An exposed strand and loop pose an awkward chemical problem: backbone polar groups, greasy side chains and charges lie side by side, and a binder must compensate for the water it strips away. The site here belonged to a lipoate–protein ligase from Bacillota.

Target sequence: MTWEWNYGESLPFNFKNSKRFDGGKVEVLLNVKDGIVSGCKIFGDFLGVRDISYVEQLIKGKKYTQADIQDALGSVDIKTYFGNIGQDELVSCFFA

Starting minibinder, 64 residues: GKLKEYYKYKLMYKQMAKNMYREYKELKKEAKNEQGKKEVKNFKKYMKRKLRKFKKKFIKFLLQ

A model of the two together, with the target as the first chain:
């Protein structure tokens, strides 16, 4: 049993957004506290080949700004995690 | 080649199934009334349909 399983399932969320793209649906749940993302869950039916939890971990601790979220998502190969969904599409799921 | 695409398809199914099942578990945990239970039931049907659709594509790929 790992810390990710327990913390990820029990964290409260105060942001939820979902969008459908050609490559699938993406739903983002965040806990934003004092301008920092303290919790992140990413759901959907997109077709990546690696565990999405790595991206969730990458987003945790970032400032909740377009620049910081965009930079974090740009640090990984988006296609590996999300298949046919691009960085700009993903960033849009984190805001409004 | 075909072997590399086989593993890619297998991983895609695994990750999609894992992620959708993870969402299903969250919905079940938060369902507190009849509307929530209906949403869980609808999501389960959707999840099974998506997984079945992908599996059919994968089988089709294997048979070519």
């Amino acid at each position: 049993m790992t810390w990710e399983w327990n913390y990820g399932e029990s964290l409260p969320f105060n942001f939820k957004n979902s969008k459908r793209f050609d490559g699938g649906k993406v739903e983002v749940l965040l806990n934003v506290k004092d301008g920092i993302v303290s919790g992140c869950k990413i759901f959907g039916d997109f077709l990546g080949v690696r565990d999405i939890s790595y991206v969730e971990q990458l987003i945790k601790g970032k400032k909740y700004t377009q620049a910081d979220i965009q930079d974090a998502l740009g640090s990984v190969d988006i296609k590996t995690y999300f298949g046919n969904i691009g960085q700009d599409e993903l960033v849009s799921c984190f805001f409004a | 080649g075909k072997l590399k695409e086989y593993y890619k398809y297998k991983l895609m199914y695994k990750q999609m199934a894992k992620n959708m099942y993870r969402e299903y578990k969250e919905l079940k945990k938060e369902a507190k009334n009849e509307q929530g239970k209906k949403e869980v039931k609808n999501f389960k049907k959707y999840m099974k349909r998506k997984l079945r659709k992908f599996k059919k594509k994968f089988i089709k790929f294997l048979l070519q």

All structures and binding changes were computational predictions, not observations. Each design was made from the reference, the best design so far, and compared with it. Residues belong to the binder unless labelled as the target's. Positions 46, 50 and 54 lay on its second helix, and the others discussed on its first.

## Design 1: R22P

R22 hydrogen-bonded to the target's I42 backbone, rested on target F43 and paired with target E56, though near target K41. Against the reference, R22P was predicted to be far worse. No reliable pose emerged. Proline cannot make arginine's polar contacts and probably disrupted the helix too.

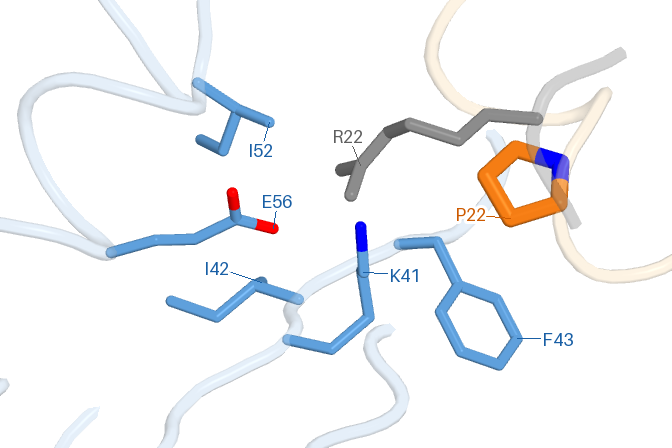
R22P, with the old side chain gray, the new one orange, and target residues including I42, F43 and E56 blue. Only one of the repeated predictions is pictured each time, with dashes for its possible hydrogen bonds; only those that persist from model to model count as bonds in the text.

## Design 2: M12Y/E26K

M12 lay against target L47, and E26 grazed target F43. With these swaps, predicted binding worsened. The pose shifted: Y12 met target V49, which lost L11 and Q15, while K26 paired with target E27 but approached target K25. The bulky ring may have displaced its neighbours, though neither swap was isolated.

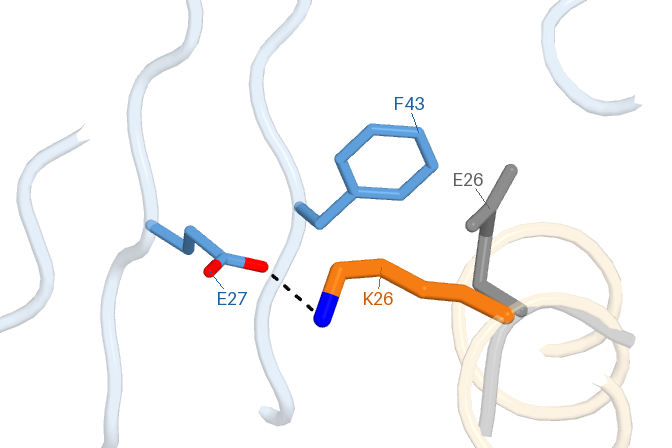
E26K beside target E27 and F43, with the old binder overlaid on the new pose.

## Design 3: N19S/K25A

N19 hydrogen-bonded to the target's G44 backbone; binder K25 had no steady partner. According to the prediction, this variant bound far worse than the reference. It sat differently, with S19 scarcely reaching target G44. Serine was perhaps too short, although K25A may have contributed.

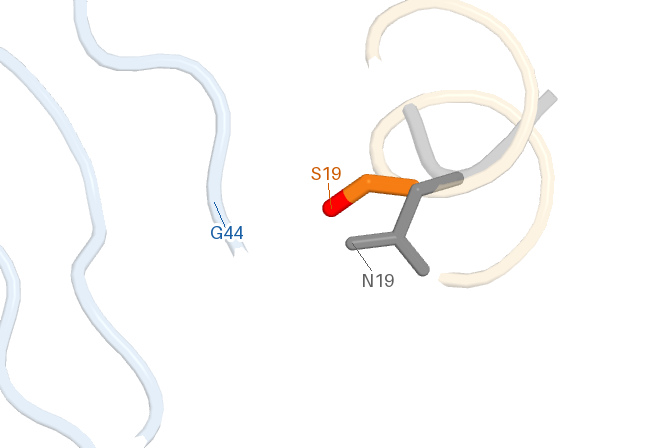
N19S beside target G44, with the old binder overlaid on the new pose.

## Design 4: Q15N

Q15 lay along the target's G48, V49 and R50 and hydrogen-bonded to its D51 backbone. Q15N was predicted to roughly equal the reference and was not kept. N15 still touched target R50 and bonded to the target's V49 backbone, apparently an even trade.

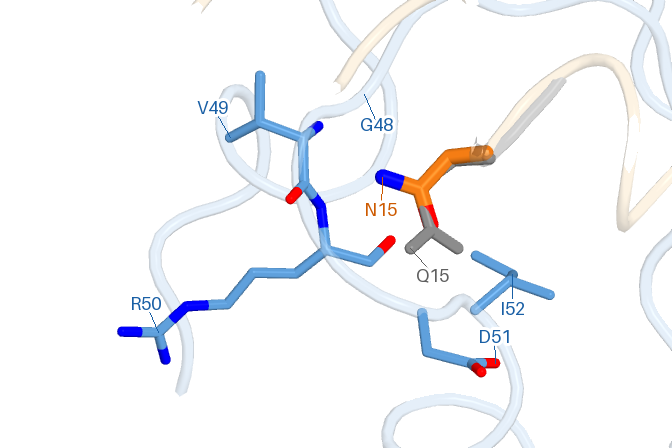
Q15N beside target residues G48 to I52.

## Design 5: L3M/M12Q/Q15N

L3 had no steady contact, M12 touched target L47, and Q15 followed the target loop from G48 to D51. Predicted binding improved, and this design became the reference. Q12 stayed against target L47 and added a hydrogen bond to its backbone, N15 behaved as in design 4, and M3 remained unengaged. The added bond was a plausible cause, but M12Q was not tested alone.

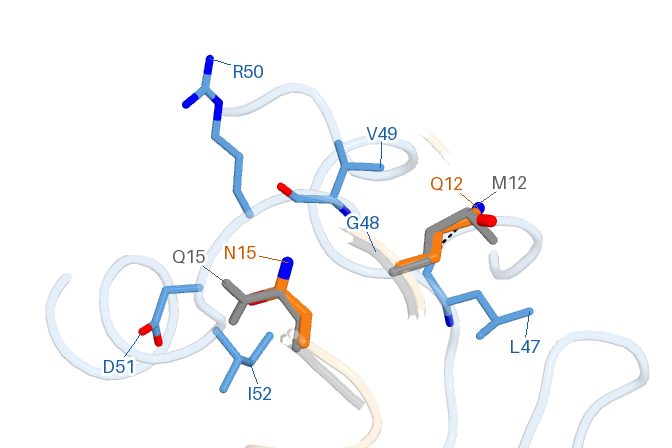
Q15N and M12Q beside target residues L47 to I52.

## Design 6: N15D/F54L

N15 held the target's V49 backbone and touched its R50, while F54 leaned on target L47. The prediction had this variant binding far worse than the reference, with no dependable placement. Aspartate may have been repelled by target D51, or leucine may have covered target L47 less well.

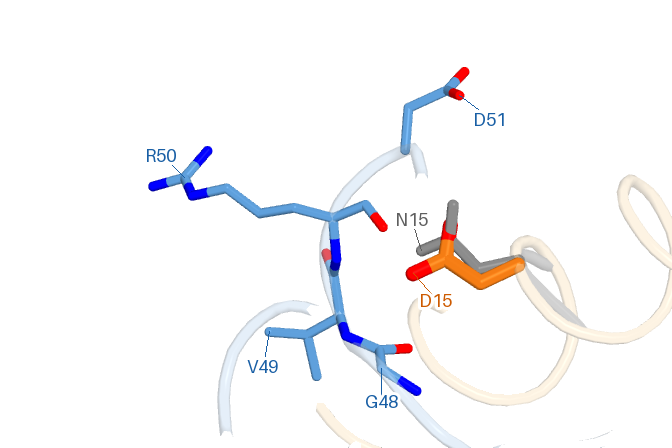
N15D, overlaid on the reference pose, near target residues G48 to D51.

## Design 7: Q12K/N15Q/E30K

Q12 and N15 bonded to the target backbone at L47 and V49, and E30 touched target W5. Beside the reference, the computed result was far worse. K12 touched target L47 and V49 without the hydrogen bond, Q15 returned to the target's D51 backbone, and K30 left target W5. Y46 also lost a bond to target R20. These losses probably added up.

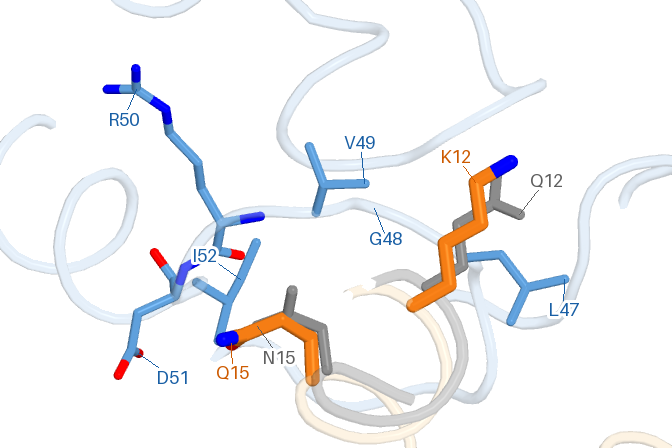
N15Q and Q12K beside target residues L47 to I52.

## Design 8: L11M/E26K/E30A

L11 rested on target V49, E26 brushed target F43, and E30 met target W5. Here modelled binding worsened. M11 kept its partner, K26 paired with target E27 and pressed on target F43, and A30 lost contact. As in design 2, the new salt bridge apparently could not offset costs elsewhere.

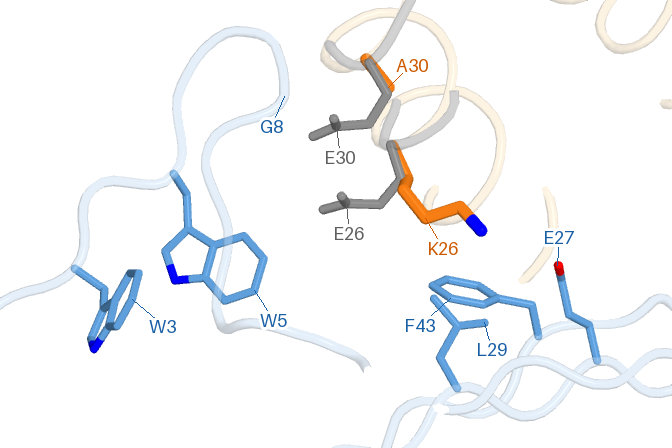
E26K and E30A with target residues including W5, E27 and F43.

## Design 9: K18E/Y46L

K18 formed a salt bridge with target D51, and Y46 hydrogen-bonded to target R20 and D45. The variant was predicted to bind far worse than the reference, and its position was uncertain. Glutamate presumably turned attraction into repulsion, while leucine lacked tyrosine's hydroxyl.

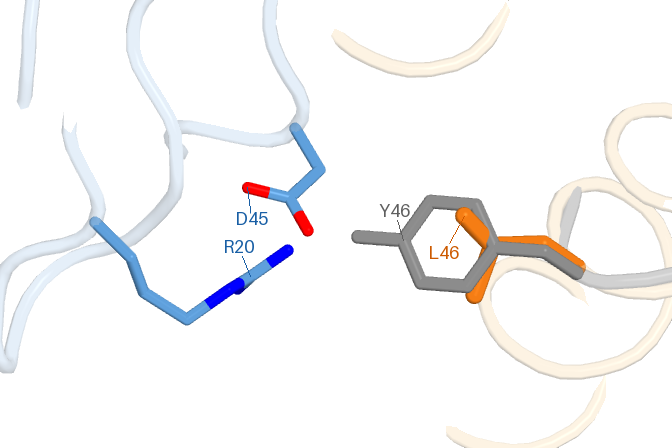
Y46L, overlaid on the reference pose, near target R20 and D45.

## Design 10: N19Q

N19 touched target F43 and bonded to the target's G44 backbone. Against the reference, N19Q was computed to be far worse. Q19 kept that bond and met target F46, but M20 lost target D45 and Y46 lost target R20. With serine also faring badly, asparagine's length seemed to suit this gap.

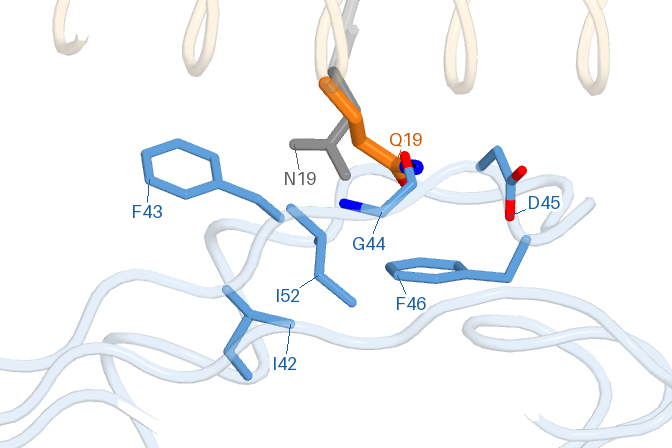
N19Q beside target residues I42 to F46.

## Design 11: N15F/N19V/K29R

N15 and N19 bonded to the target backbone at V49 and G44; K29 had no lasting contact. Predicted binding worsened sharply, leaving no trustworthy pose. Neither phenylalanine nor valine has a hydrogen-bonding side chain, so losing both amides may have been too costly, but no single swap could be blamed.

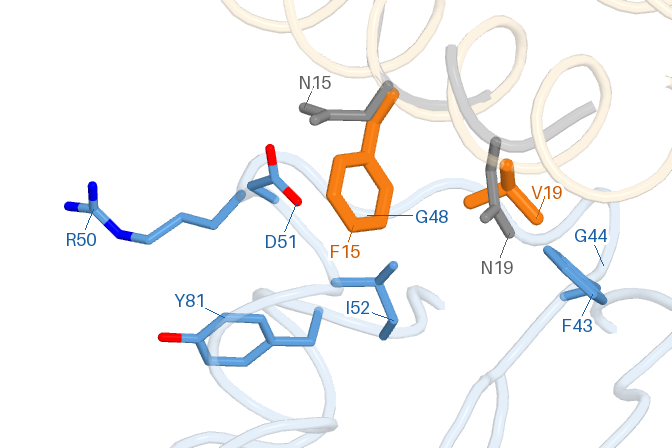
N19V and N15F, overlaid on the reference pose, near target F43, G44, R50 and D51.

## Design 12: M16I

M16 sat against target D45 and L47. According to the prediction, M16I bound worse than the reference. I16 had the same partners, so the contacts did not explain this. Isoleucine branches next to the backbone, which may have suited the helix less well.

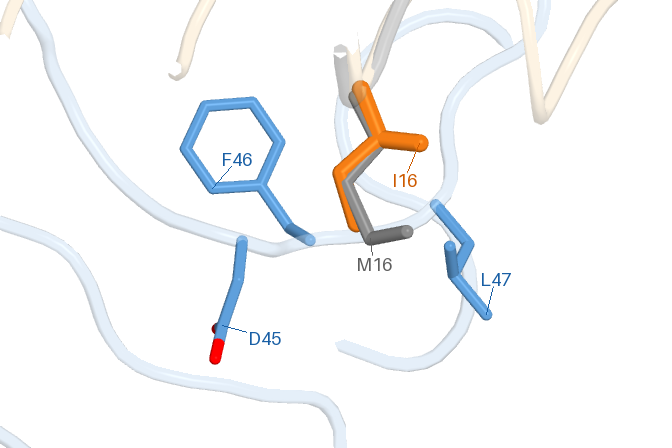
M16I beside target D45, F46 and L47.

## Design 13: L11Y/E23D/Y46E

L11 touched target V49, E23 lay on target F43 near target E27, and Y46 bonded to target R20 and D45. Relative to the reference, the prediction was far worse, and the binder could not be placed reliably. Repulsion between E46 and target D45 was one possible cause, crowding by Y11 another.

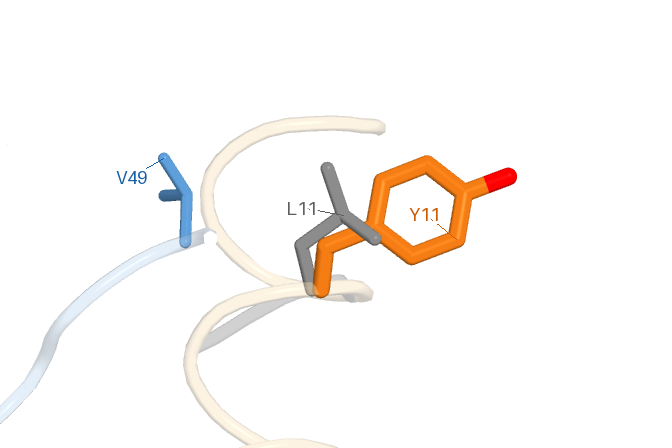
L11Y, overlaid on the reference pose, near target V49.

## Design 14: R22Y

R22 still engaged the target's I42 backbone, F43 and E56. With tyrosine there, computed binding worsened greatly. Y22 only skimmed target K41 and F43, and N19 lost its bond to target G44. Like R22P, this suggested that arginine's reach, charge and hydrogen bonding mattered.

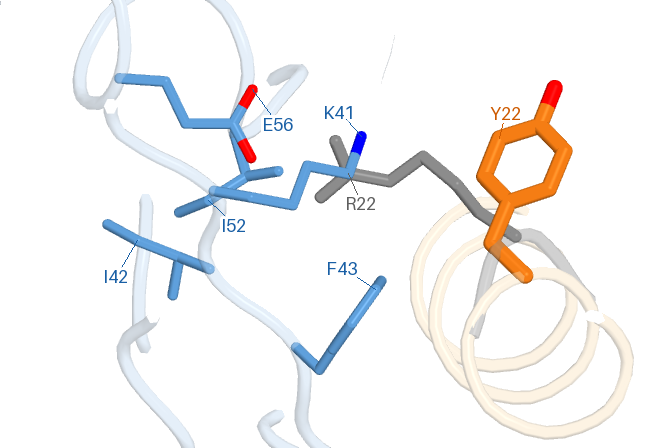
R22Y beside target K41, I42, F43 and E56.

## Design 15: M16L

M16 again began against target D45 and L47. The variant was predicted to bind better than the reference and replaced it. L16 kept both partners, leaving the gain unexplained by contacts. Leucine favors helices more than isoleucine and is less flexible than methionine, which could account for their order.

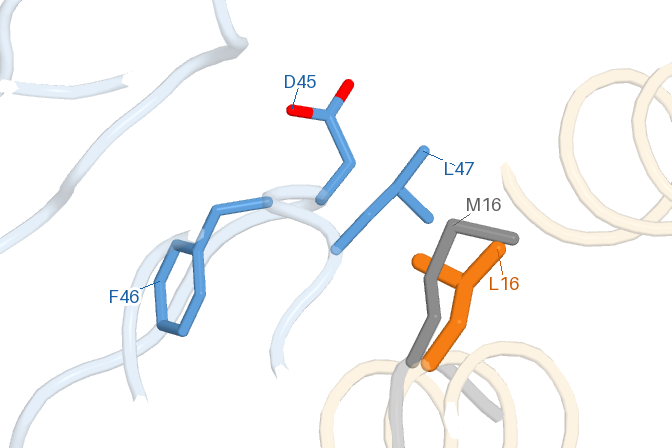
M16L beside target D45, F46 and L47.

## Design 16: N15F/E23K

N15 bonded to the target's G48 and V49 backbone and touched its R50; E23 lay on target F43 near the like-charged target E27. Against the reference, the pair was predicted to be better and was kept. F15 covered target V49, R50 and D51. K23 stayed on target F43 and paired with target E27, despite nearby target K16. N19 moved its backbone bond from target G44 to I42. Charge reversal, ring packing or both may have helped. Evidently F15, also present in design 11, could be accommodated in different company.

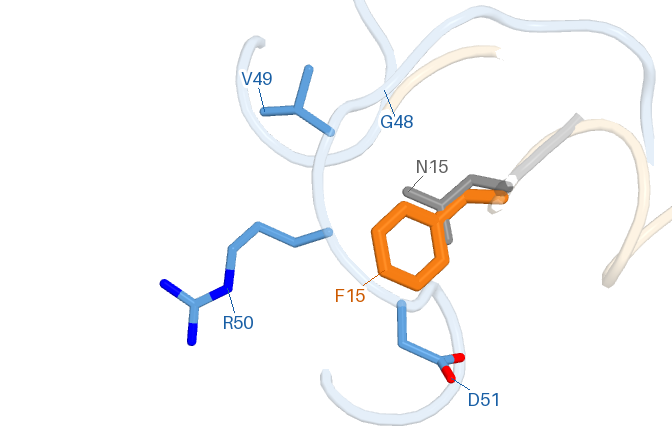
N15F beside target residues G48 to D51.

## What this target wants

Design 16 was the best overall, carrying L3M/M12Q/Q15F/M16L/E23K relative to the start. It was predicted to bind far better than the starting design, with a confidently modelled interface.

Final sequence: GKMKEYYKYKLQYKFLAKNMYRKYKELKKEAKNEQGKKEVKNFKKYMKRKLRKFKKKFIKFLLQ

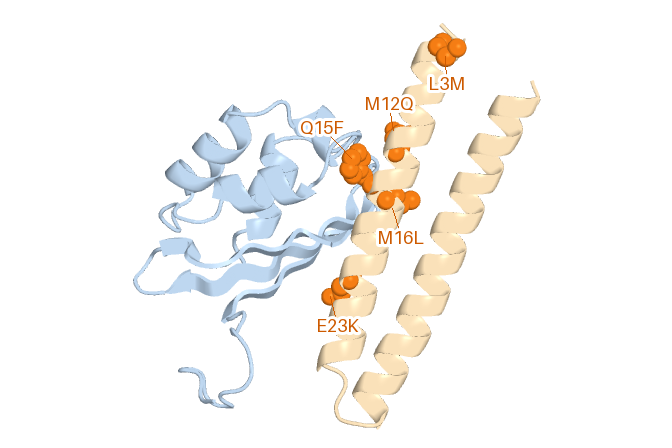
The final complex, with the target pale blue, the binder pale orange and side chains differing from the start as orange spheres.

Along the target's strand, the predictions favored arginine at binder position 22 and asparagine at 19, both bonding to backbone. Over the target's loop, they favored leucine at 16, in a design with nonpolar L11, F15 and F54 and a backbone-bonding glutamine at 12. They also favored designs that gave the target's acids partners: K18 for target D51, R22 for target E56, K23 for target E27, and Y46 and K50 for target D45. Evidence for 16, 19 and 22 came from single swaps; the rest relied on combined swaps or contacts alone.

The predictions argued against proline or tyrosine at 22, a longer amide at 19 and isoleucine at 16. Less directly, they discouraged small side chains at 19, lysine at 26, and acids at 15, 18 or 46, which would face the target's own negative charges.